# Side-chain changes in a minibinder against a DksA/TraR zinc finger protein

The starting design was a helical minibinder of 90 residues, set against a zinc finger DksA/TraR C4-type domain-containing protein from the Parcubacteria group.

Target sequence: MDKIEQEKLLKSLKEEEKTILVELNELARKNPKAEGDFNVPFIDEGNSLDENAREITEFERTKVIVDNLEKRSKDIRASIEKLEKGTYGQCEKCSIKIDTERLKVVPAARFCISCAKIYSHEV

Starting binder sequence: SSLAEAVRQDIEQNLLIILYRAARKILEEGEKREVAEEVLRLLREGKTEEAYRLYVDELGEEAFREAVKNFFERKLQVDNYEEILKAVFQ

A model of the two together, with the target as the first chain:
């Protein structure tokens, strides 16, 4: 990977990191304020408010997506750090150089194929 | 080959985000809202493979390949990108 391609990759990863922050912020705005808000005037100690699926549905609507976005953000930050340190393209477990052709298509790859396979089917 | 397999695995690891962004783009454009809303509902429930099948069934494989392309776009420019994607989806 030449220097021009690395500079384009760095710019693109920084742009996706900003996109993820916007996505996370948008999802946080859609979370119900009831998470820490005491302004709900009719909170009963009964089952009707706690069994109201609206609050549970809002939590479920965001948690899975947020978890995935945060995981992607972590991978992006790791790749940015490697590009800035000059260690980009090395497997995080064994330090073997990741195949350049794979990095051209999947630039955020963190592990060589062998280490990714050892880490179970998550590869 | 091993390159196509590696790309397939990376797509699978990011499949939820790929579909999330594709569905959000559809909602912004206003057409096919009901499909995009159902995709998002399935993603929120962690049913990513069902969301993928719905997306492909309703919008086609070409639309999904475009969503994958947009996810990886601008990170690297490769001459054989379409050939790699065809191998992944064949």
């Amino acid at each position: 990977m030449d220097k021009i391609e690395q500079e384009k990759l760095l710019k693109s990863l920084k742009e996706e990191e900003k996109t993820i922050l916007v996505e996370l912020n948008e999802l946080a705005r859609k979370n119900p304020k009831a998470e820490g808000d005491f302004n709900v005037p009719f909170i009963d100690e009964g089952n009707s408010l706690d069994e109201n699926a609206r609050e549970i549905t809002e939590f479920e609507r965001t948690k899975v997506i947020v978890d995935n976005l945060e995981k992607r953000s972590k991978d992006i930050r790791a790749s940015i750090e490697k590009l800035e340190k000059g260690t980009y393209g090395q497997c995080e477990k064994c330090s073997i150089k990741i195949d350049t052709e794979r990095l051209k298509v999947v630039p955020a790859a963190r592990f060589c194929i062998s280490c990714a396979k050892i880490y179970s089917h998550e590869v | 080959s091993s390159l196509a397999e590696a790309v397939r695995q990376d797509i699978e690891q990011n499949l939820l985000i790929i579909l999330y962004r594709a569905a959000r783009k559809i909602l912004e454009e206003g057409e096919k809202r009901e499909v995009a809303e159902e995709v998002l509902r399935l993603l929120r429930e962690g049913k990513t493979e069902e969301a993928y099948r719905l997306y492909v069934d309703e919008l086609g494989e070409e639309a999904f390949r475009e969503a994958v392309k947009n996810f990886f776009e601008r990170k690297l420019q490769v001459d054989n990108y379409e050939e790699i994607l065809k191998a992944v989806f064949q």

Binder helix 1 supplied much of the interface. Its first turns lay against target Arg102, Val105 and Val106, its middle against target Ile65, Asn68 and Leu69, and its later turns against target Glu16, Glu23 and Glu26. Binder helix 4 and the following loop reached target Ser12, Glu16, Lys104 and Pro107, while helices 2 and 5 added smaller contacts.

All structures and effects on binding were computed, not measured. Each variant was built from and compared with the working design, the best so far, and its changes were carried forward only if predicted binding improved. Changed residues always belong to the binder.

(1) Arg21 was changed to Val and Leu76 to Tyr. The arginine had formed salt bridges with target Glu16 and Glu23, and the leucine had rested against target Lys104 and Pro107. Taken together, the changes appeared to disfavor predicted binding strongly. No reliable placement of the binder emerged. Loss of the salt bridges was a plausible cause, although the bulky tyrosine may have contributed.

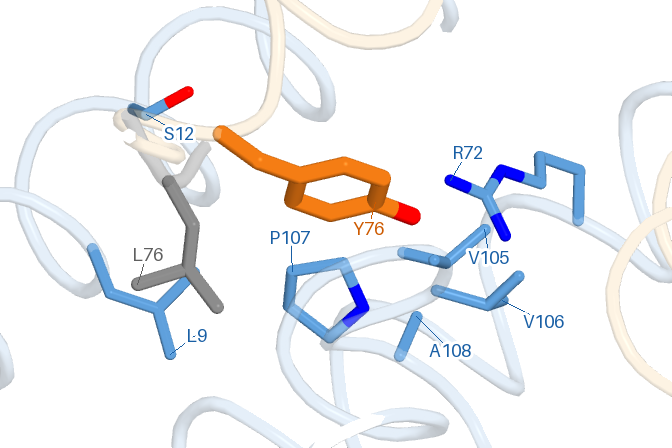
Leu76 to Tyr near target Val105, Val106 and Pro107, with the old side chain gray, the new one orange and target residues blue. Dashes in these pictures mark polar contacts in a single prediction; the description keeps to bonds found in a majority of the models.

(2) Gln13, which touched target Val123, was changed to Met, and Leu43, which grazed target Val64, to Phe. With both in place, modelled binding was weaker than for the working design. Neither new residue found a steady partner, and binder contacts with target Val105 and Pro107 were lost, although binder Tyr20 gained target Leu27. The added hydrophobic surface apparently went unused.

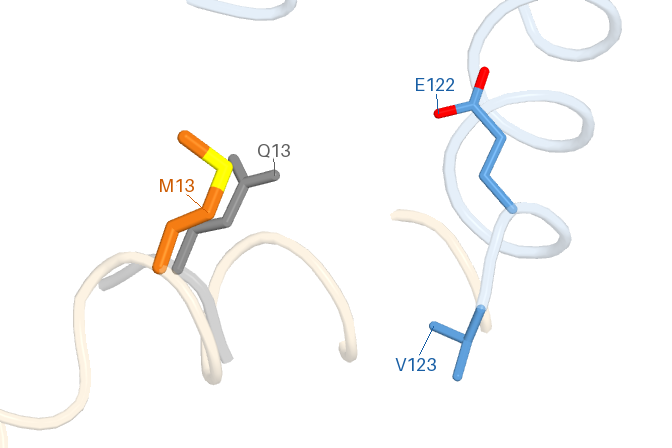
Gln13 to Met, with target Glu122 and Val123.

(3) Here Leu3 to Met and Glu73 to Thr were examined. The leucine had lain against target Glu101 and Arg102, whereas the glutamate had no regular partner. Predicted binding was essentially unaffected. Met3 met target Glu101 and Val105, and Thr73 just reached target Ser12, suggesting an even exchange of peripheral contacts.

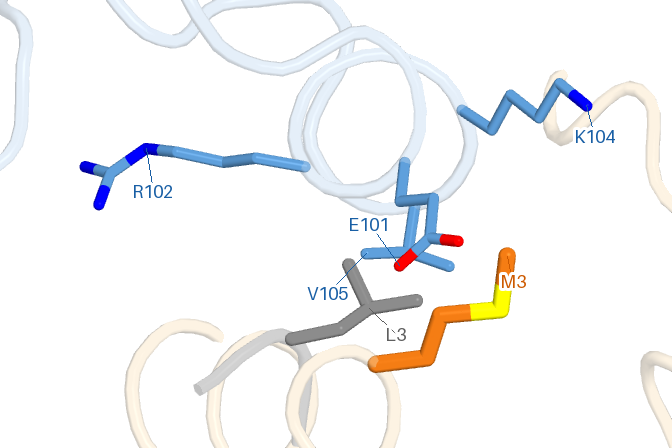
Leu3 to Met, with target Glu101, Arg102 and Val105.

(4) Gln13, beside target Val123, was changed to Phe, and Leu76, beside target Lys104 and Pro107, to Ile. Put simply, the binder was predicted to stick much as before. Phe13 only brushed target Ser120, and Ile76 made no lasting contact, so the original contacts of both positions seemed dispensable.

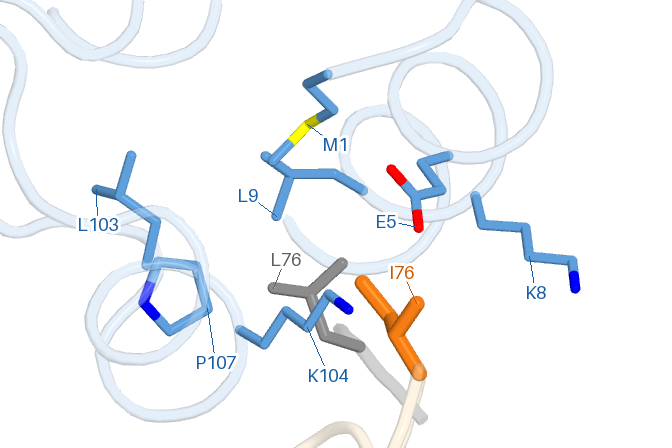
Leu76 to Ile, with target Leu9, Lys104 and Pro107.

(5) Arg44, which lay against target Arg61 and Ile65, was changed to Met. Taken on its own, the change appeared neutral for computed binding. Methionine kept both partners, implying that the site used the hydrocarbon stem of the arginine more than its charge.

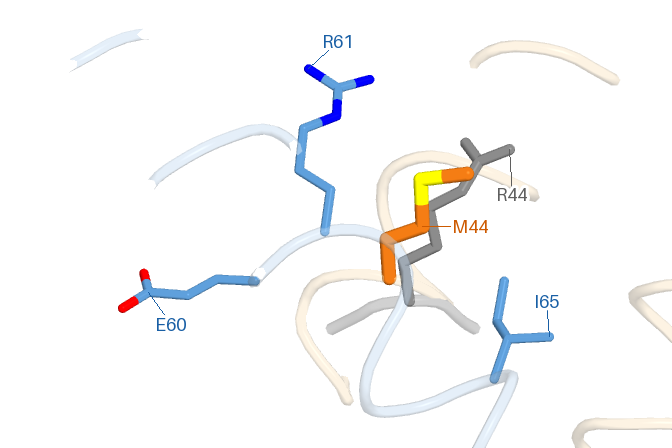
Arg44 to Met, with target Glu60, Arg61 and Ile65.

(6) Arg24, salt-bridged to target Glu26, was changed to Lys, and Leu43, at the edge of target Val64, to Ile. With these in place, predicted binding was about the same as for the working design. Lys24 paired with target Glu23 and Glu26, and Ile43 met target Ile65, while some contacts elsewhere lapsed. Either positive side chain seemed adequate at position 24.

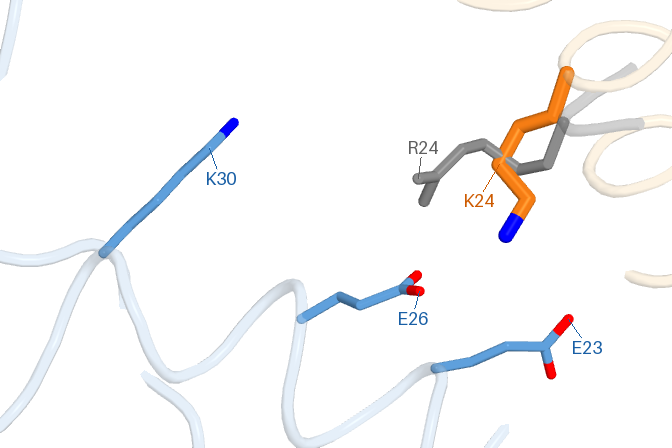
Arg24 to Lys, with target Glu23, Glu26 and Lys30.

(7) This variant combined Gln13 to Glu with Arg44 to Met. The glutamine had touched target Val123, and the arginine target Arg61 and Ile65. Modelled binding was little affected. Met44 again preserved its contacts, and Glu13 held none, further evidence that the glutamine contributed little.

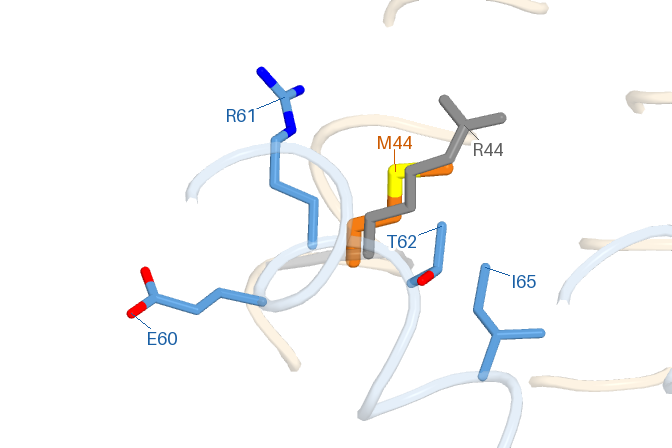
Arg44 to Met, with target Arg61, Thr62 and Ile65.

(8) Leu3, next to target Glu101 and Arg102, was changed to Ile, and Ile17, nestled among target Asn68, Leu69 and Arg72, to Val. In short, the binder was expected to hold about as tightly as before. Ile3 shifted to target Asp99, while Val17 kept target Asn68 and Leu69 but not Arg72. A smaller branched hydrophobic residue apparently sufficed at position 17.

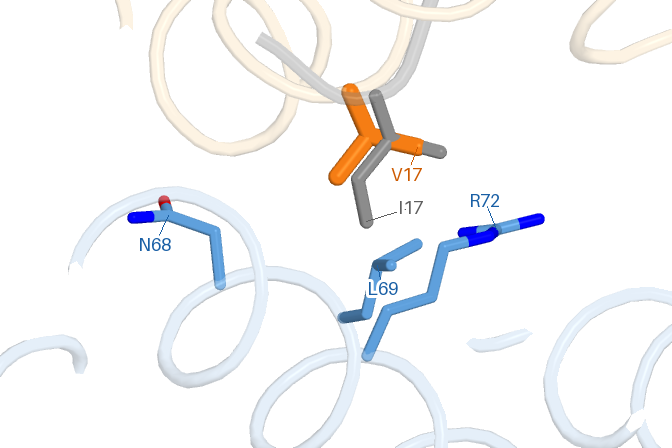
Ile17 to Val, with target Asn68, Leu69 and Arg72.

(9) Asp10 was changed to Phe and Arg24 to His. The aspartate had paired with target Arg102 and touched Val106, and the arginine had paired with target Glu26. Together, the changes appeared to disfavor computed binding greatly. Phe10 still touched target Val106, but His24 merely skimmed target Lys30, and both salt bridges vanished. Their loss probably mattered, though the two effects could not be separated.

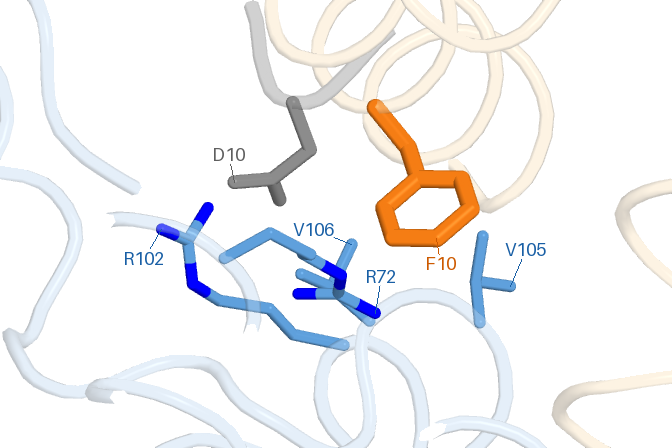
Asp10 to Phe, with target Arg102, Val105 and Val106.

(10) Leu16, which leaned on target Ile65 and Asn68, was changed to Gln, and Val78, which touched target Lys104, to Ile. With this pair in place, predicted binding was far weaker than for the working design. Gln16 hydrogen-bonded to target Asn68 but left Ile65, whereas Ile78 kept its partner. The polar bond was probably a poor substitute for hydrophobic packing.

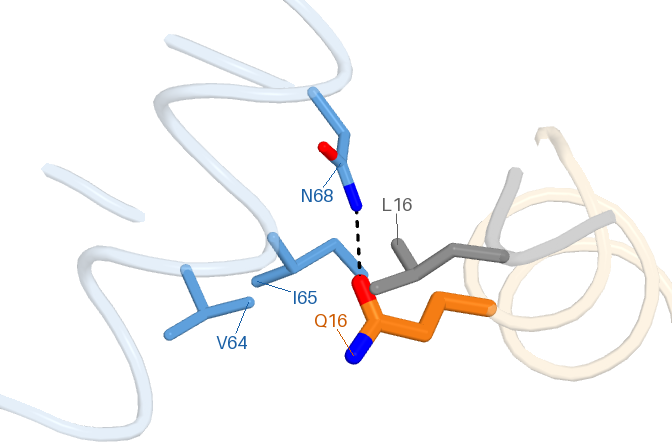
Leu16 to Gln, with target Val64, Ile65 and Asn68.

(11) Here Arg44 to Tyr and Arg74 to Gln were examined. The first arginine had contacted target Arg61 and Ile65, and the second had made a backbone hydrogen bond to target Ser12. Computed binding was practically unchanged. These interactions all survived, presumably because a ring can also supply packing surface and a backbone bond needs no particular side chain.

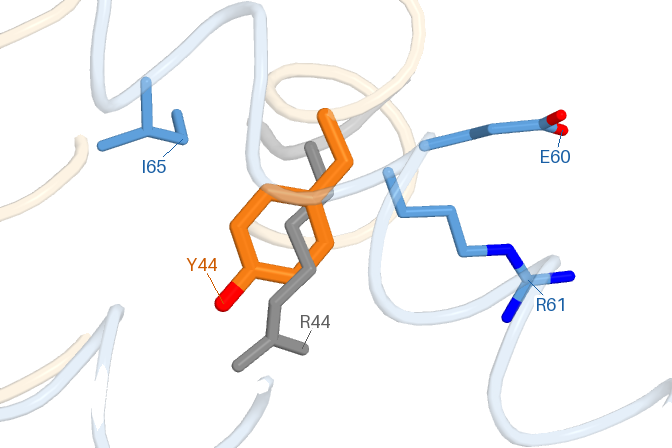
Arg44 to Tyr, with target Glu60, Arg61 and Ile65.

(12) Gln13, against target Val123, was changed to Leu, and Ile17, against target Asn68, Leu69 and Arg72, to Lys. Put simply, the binder was predicted to stick far less tightly. Its position on the target became uncertain. Since other replacements at position 13 had been much milder, suspicion fell on the lysine, which would bring positive charge to a hydrophobic contact beside target Arg72.

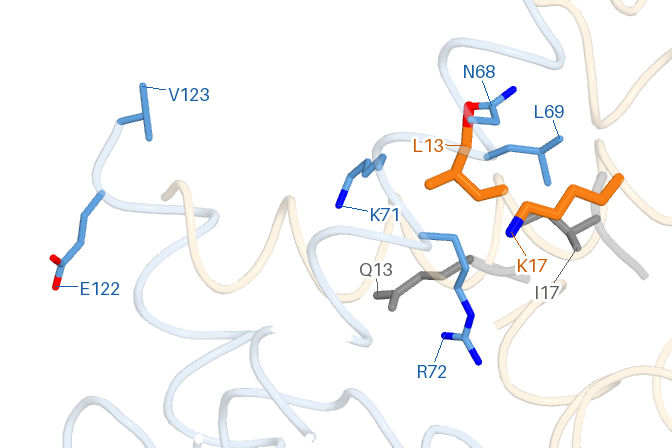
Ile17 to Lys and Gln13 to Leu, with target Asn68, Leu69, Arg72 and Val123.

(13) Leu16 was changed to Pro and Leu76 to Lys. The former had touched target Ile65 and Asn68, the latter target Lys104 and Pro107. As a pair, the changes appeared highly unfavorable to modelled binding. Pro16 retained only target Asn68, and Lys76 scarcely reached target Ser12. Proline probably strained helix 1 as well as giving up target Ile65, though the lysine could have shared the blame.

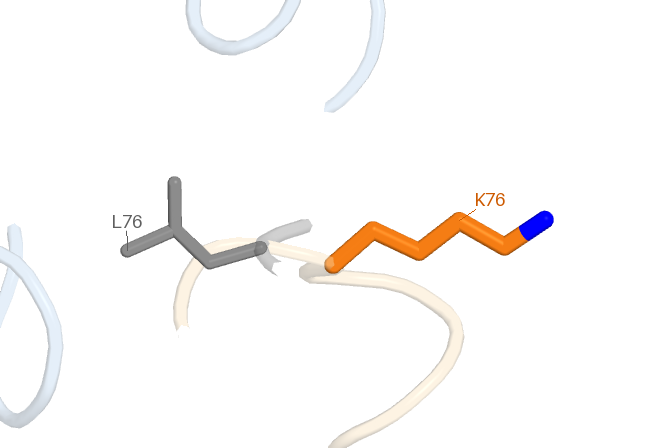
Leu76 to Lys, with the old binder laid onto the new pose and no target residue near enough to draw.

(14) Leu3, adjoining target Glu101 and Arg102, was changed to Lys, and Tyr81, in marginal contact with target Val105, to Ala. With both in place, expected binding roughly matched that of the working design. Lys3 formed a salt bridge with target Glu101, and Ala81 had no stable partner. The new ion pair may have been too exposed to add much.

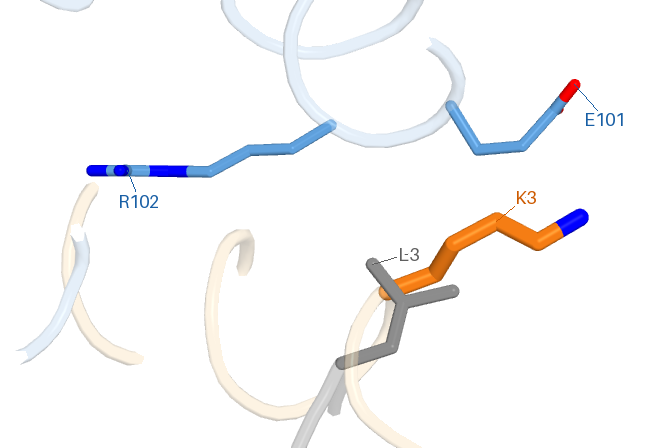
Leu3 to Lys, with target Glu101 and Arg102.

(15) Here Ile17 to Lys was examined with Ile84 to Val. Ile17 had sat among target Asn68, Leu69 and Arg72, and Ile84 against target Val105. Predicted binding was greatly diminished, and the complex could not be modelled with confidence. The Ile84 contact had lapsed harmlessly in other variants, which again implicated the lysine.

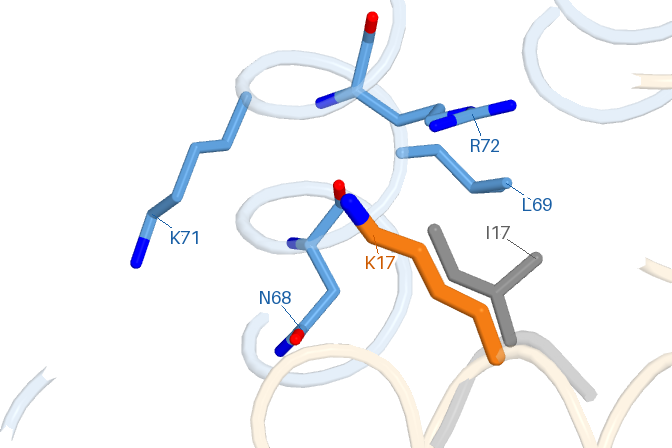
Ile17 to Lys, laid onto the earlier design's pose, with target Asn68, Leu69 and Arg72.

(16) Arg24, the partner of target Glu26, was changed to Asp, and Val78, the neighbor of target Lys104, to Ala. In plain terms, the binder was predicted to hold much more weakly. No trustworthy arrangement was obtained. An aspartate facing target glutamates would likely be repelled, and the shorter alanine may also have cost packing. The starting sequence remained the working design.

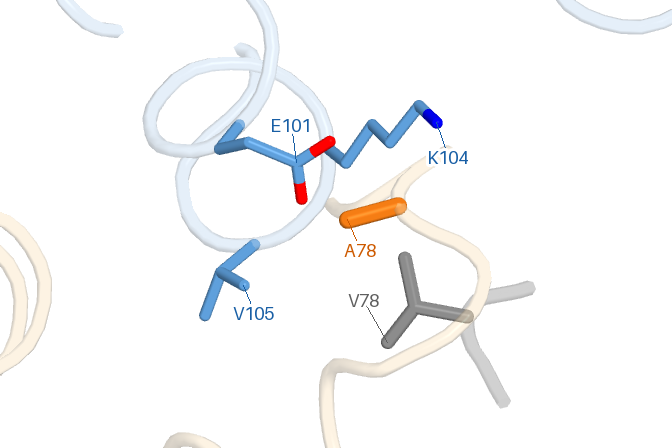
Val78 to Ala, laid onto the earlier design's pose, with target Glu101, Lys104 and Val105.

(17) Lys75 and Leu76 were both changed to Met. The lysine had touched target Leu13 and Pro107 and paired with Glu16, but lay close to the positive target Arg72. The leucine had touched target Lys104 and Pro107. Taken together, the changes appeared to favor predicted binding, and both entered the working design. Met75 settled against target Ser12, Leu13 and Pro107, and Met76 against target Val105. Binder Arg74 took over the bridge to target Glu16, and binder Gln77 gained a backbone-to-backbone hydrogen bond with target Lys104. Relief of repulsion and a reseated loop were both plausible causes.

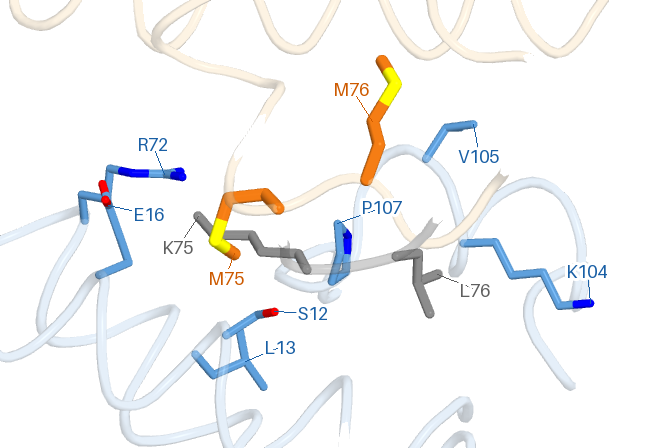
Lys75 to Met and Leu76 to Met, with target Leu13, Glu16, Arg72, Val105 and Pro107.

(18) Leu3, now touching target Glu101, was changed to Pro, and Ala6, touching target Arg102, to Asp. With these in place, modelled binding was stronger than for the working design, and both were kept. Asp6 added a salt bridge to target Arg102, binder Glu5 gained one to target Lys117, and Pro3 lightly brushed target Val105. The charge pairs offered a likely explanation, and proline is often tolerated in a helix's first turn, but neither change was tested alone.

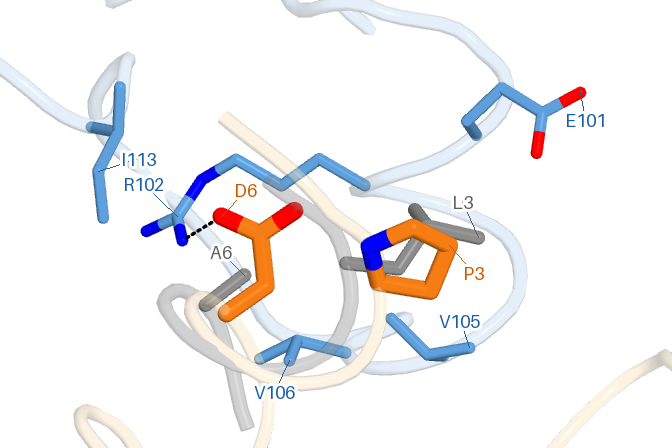
Ala6 to Asp and Leu3 to Pro, with target Glu101, Arg102 and Val105.

(19) Here Gln9, which rested on target Ile113, was changed to Leu. Predicted binding was enhanced, and the change was retained. Leu9 kept target Ile113 and also reached Ala116, probably because a nonpolar side chain matched this hydrophobic patch better than an amide.

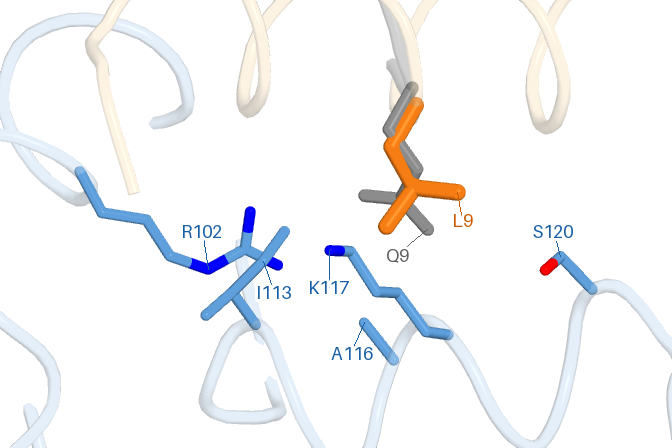
Gln9 to Leu, with target Ile113, Ala116 and Lys117.

The best design overall carried Leu3 to Pro, Ala6 to Asp, Gln9 to Leu, Lys75 to Met and Leu76 to Met. Its interface was confidently modelled, and its predicted binding was far better than at the start.

Final binder sequence: SSPAEDVRLDIEQNLLIILYRAARKILEEGEKREVAEEVLRLLREGKTEEAYRLYVDELGEEAFREAVKNFFERMMQVDNYEEILKAVFQ

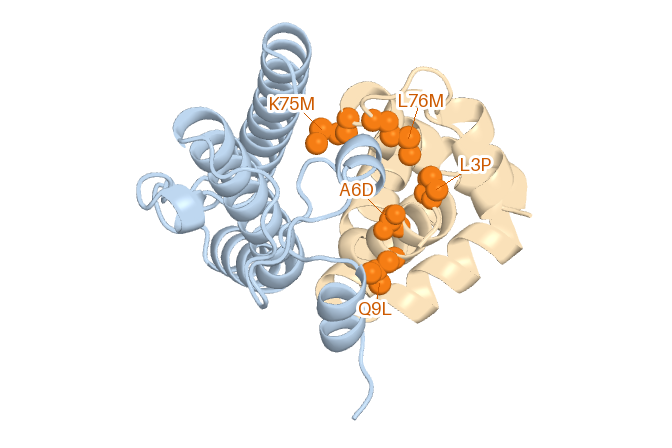
The final complex, with the target pale blue, the binder pale orange and side chains that differ from the start as orange spheres.

For this target, the predictions favored hydrophobic binder residues along helix 1: Leu9 against target Ile113 and Ala116, Leu16 against target Ile65, and Ile or Val at 17 against target Leu69. They also favored complementary charges, with acidic residues at binder positions 6 and 10 near target Arg102, and basic residues at 21 and 24 facing target Glu16, Glu23 and Glu26. Paired methionines at binder positions 75 and 76 suited the surface around target Val105 and Pro107, while positions 3 and 44 accepted varied side chains.

The changes to avoid, each inferred from variants with a second change, were Gln or Pro at binder position 16, Lys at 17, and removal of the matching charges at 10, 21 and 24.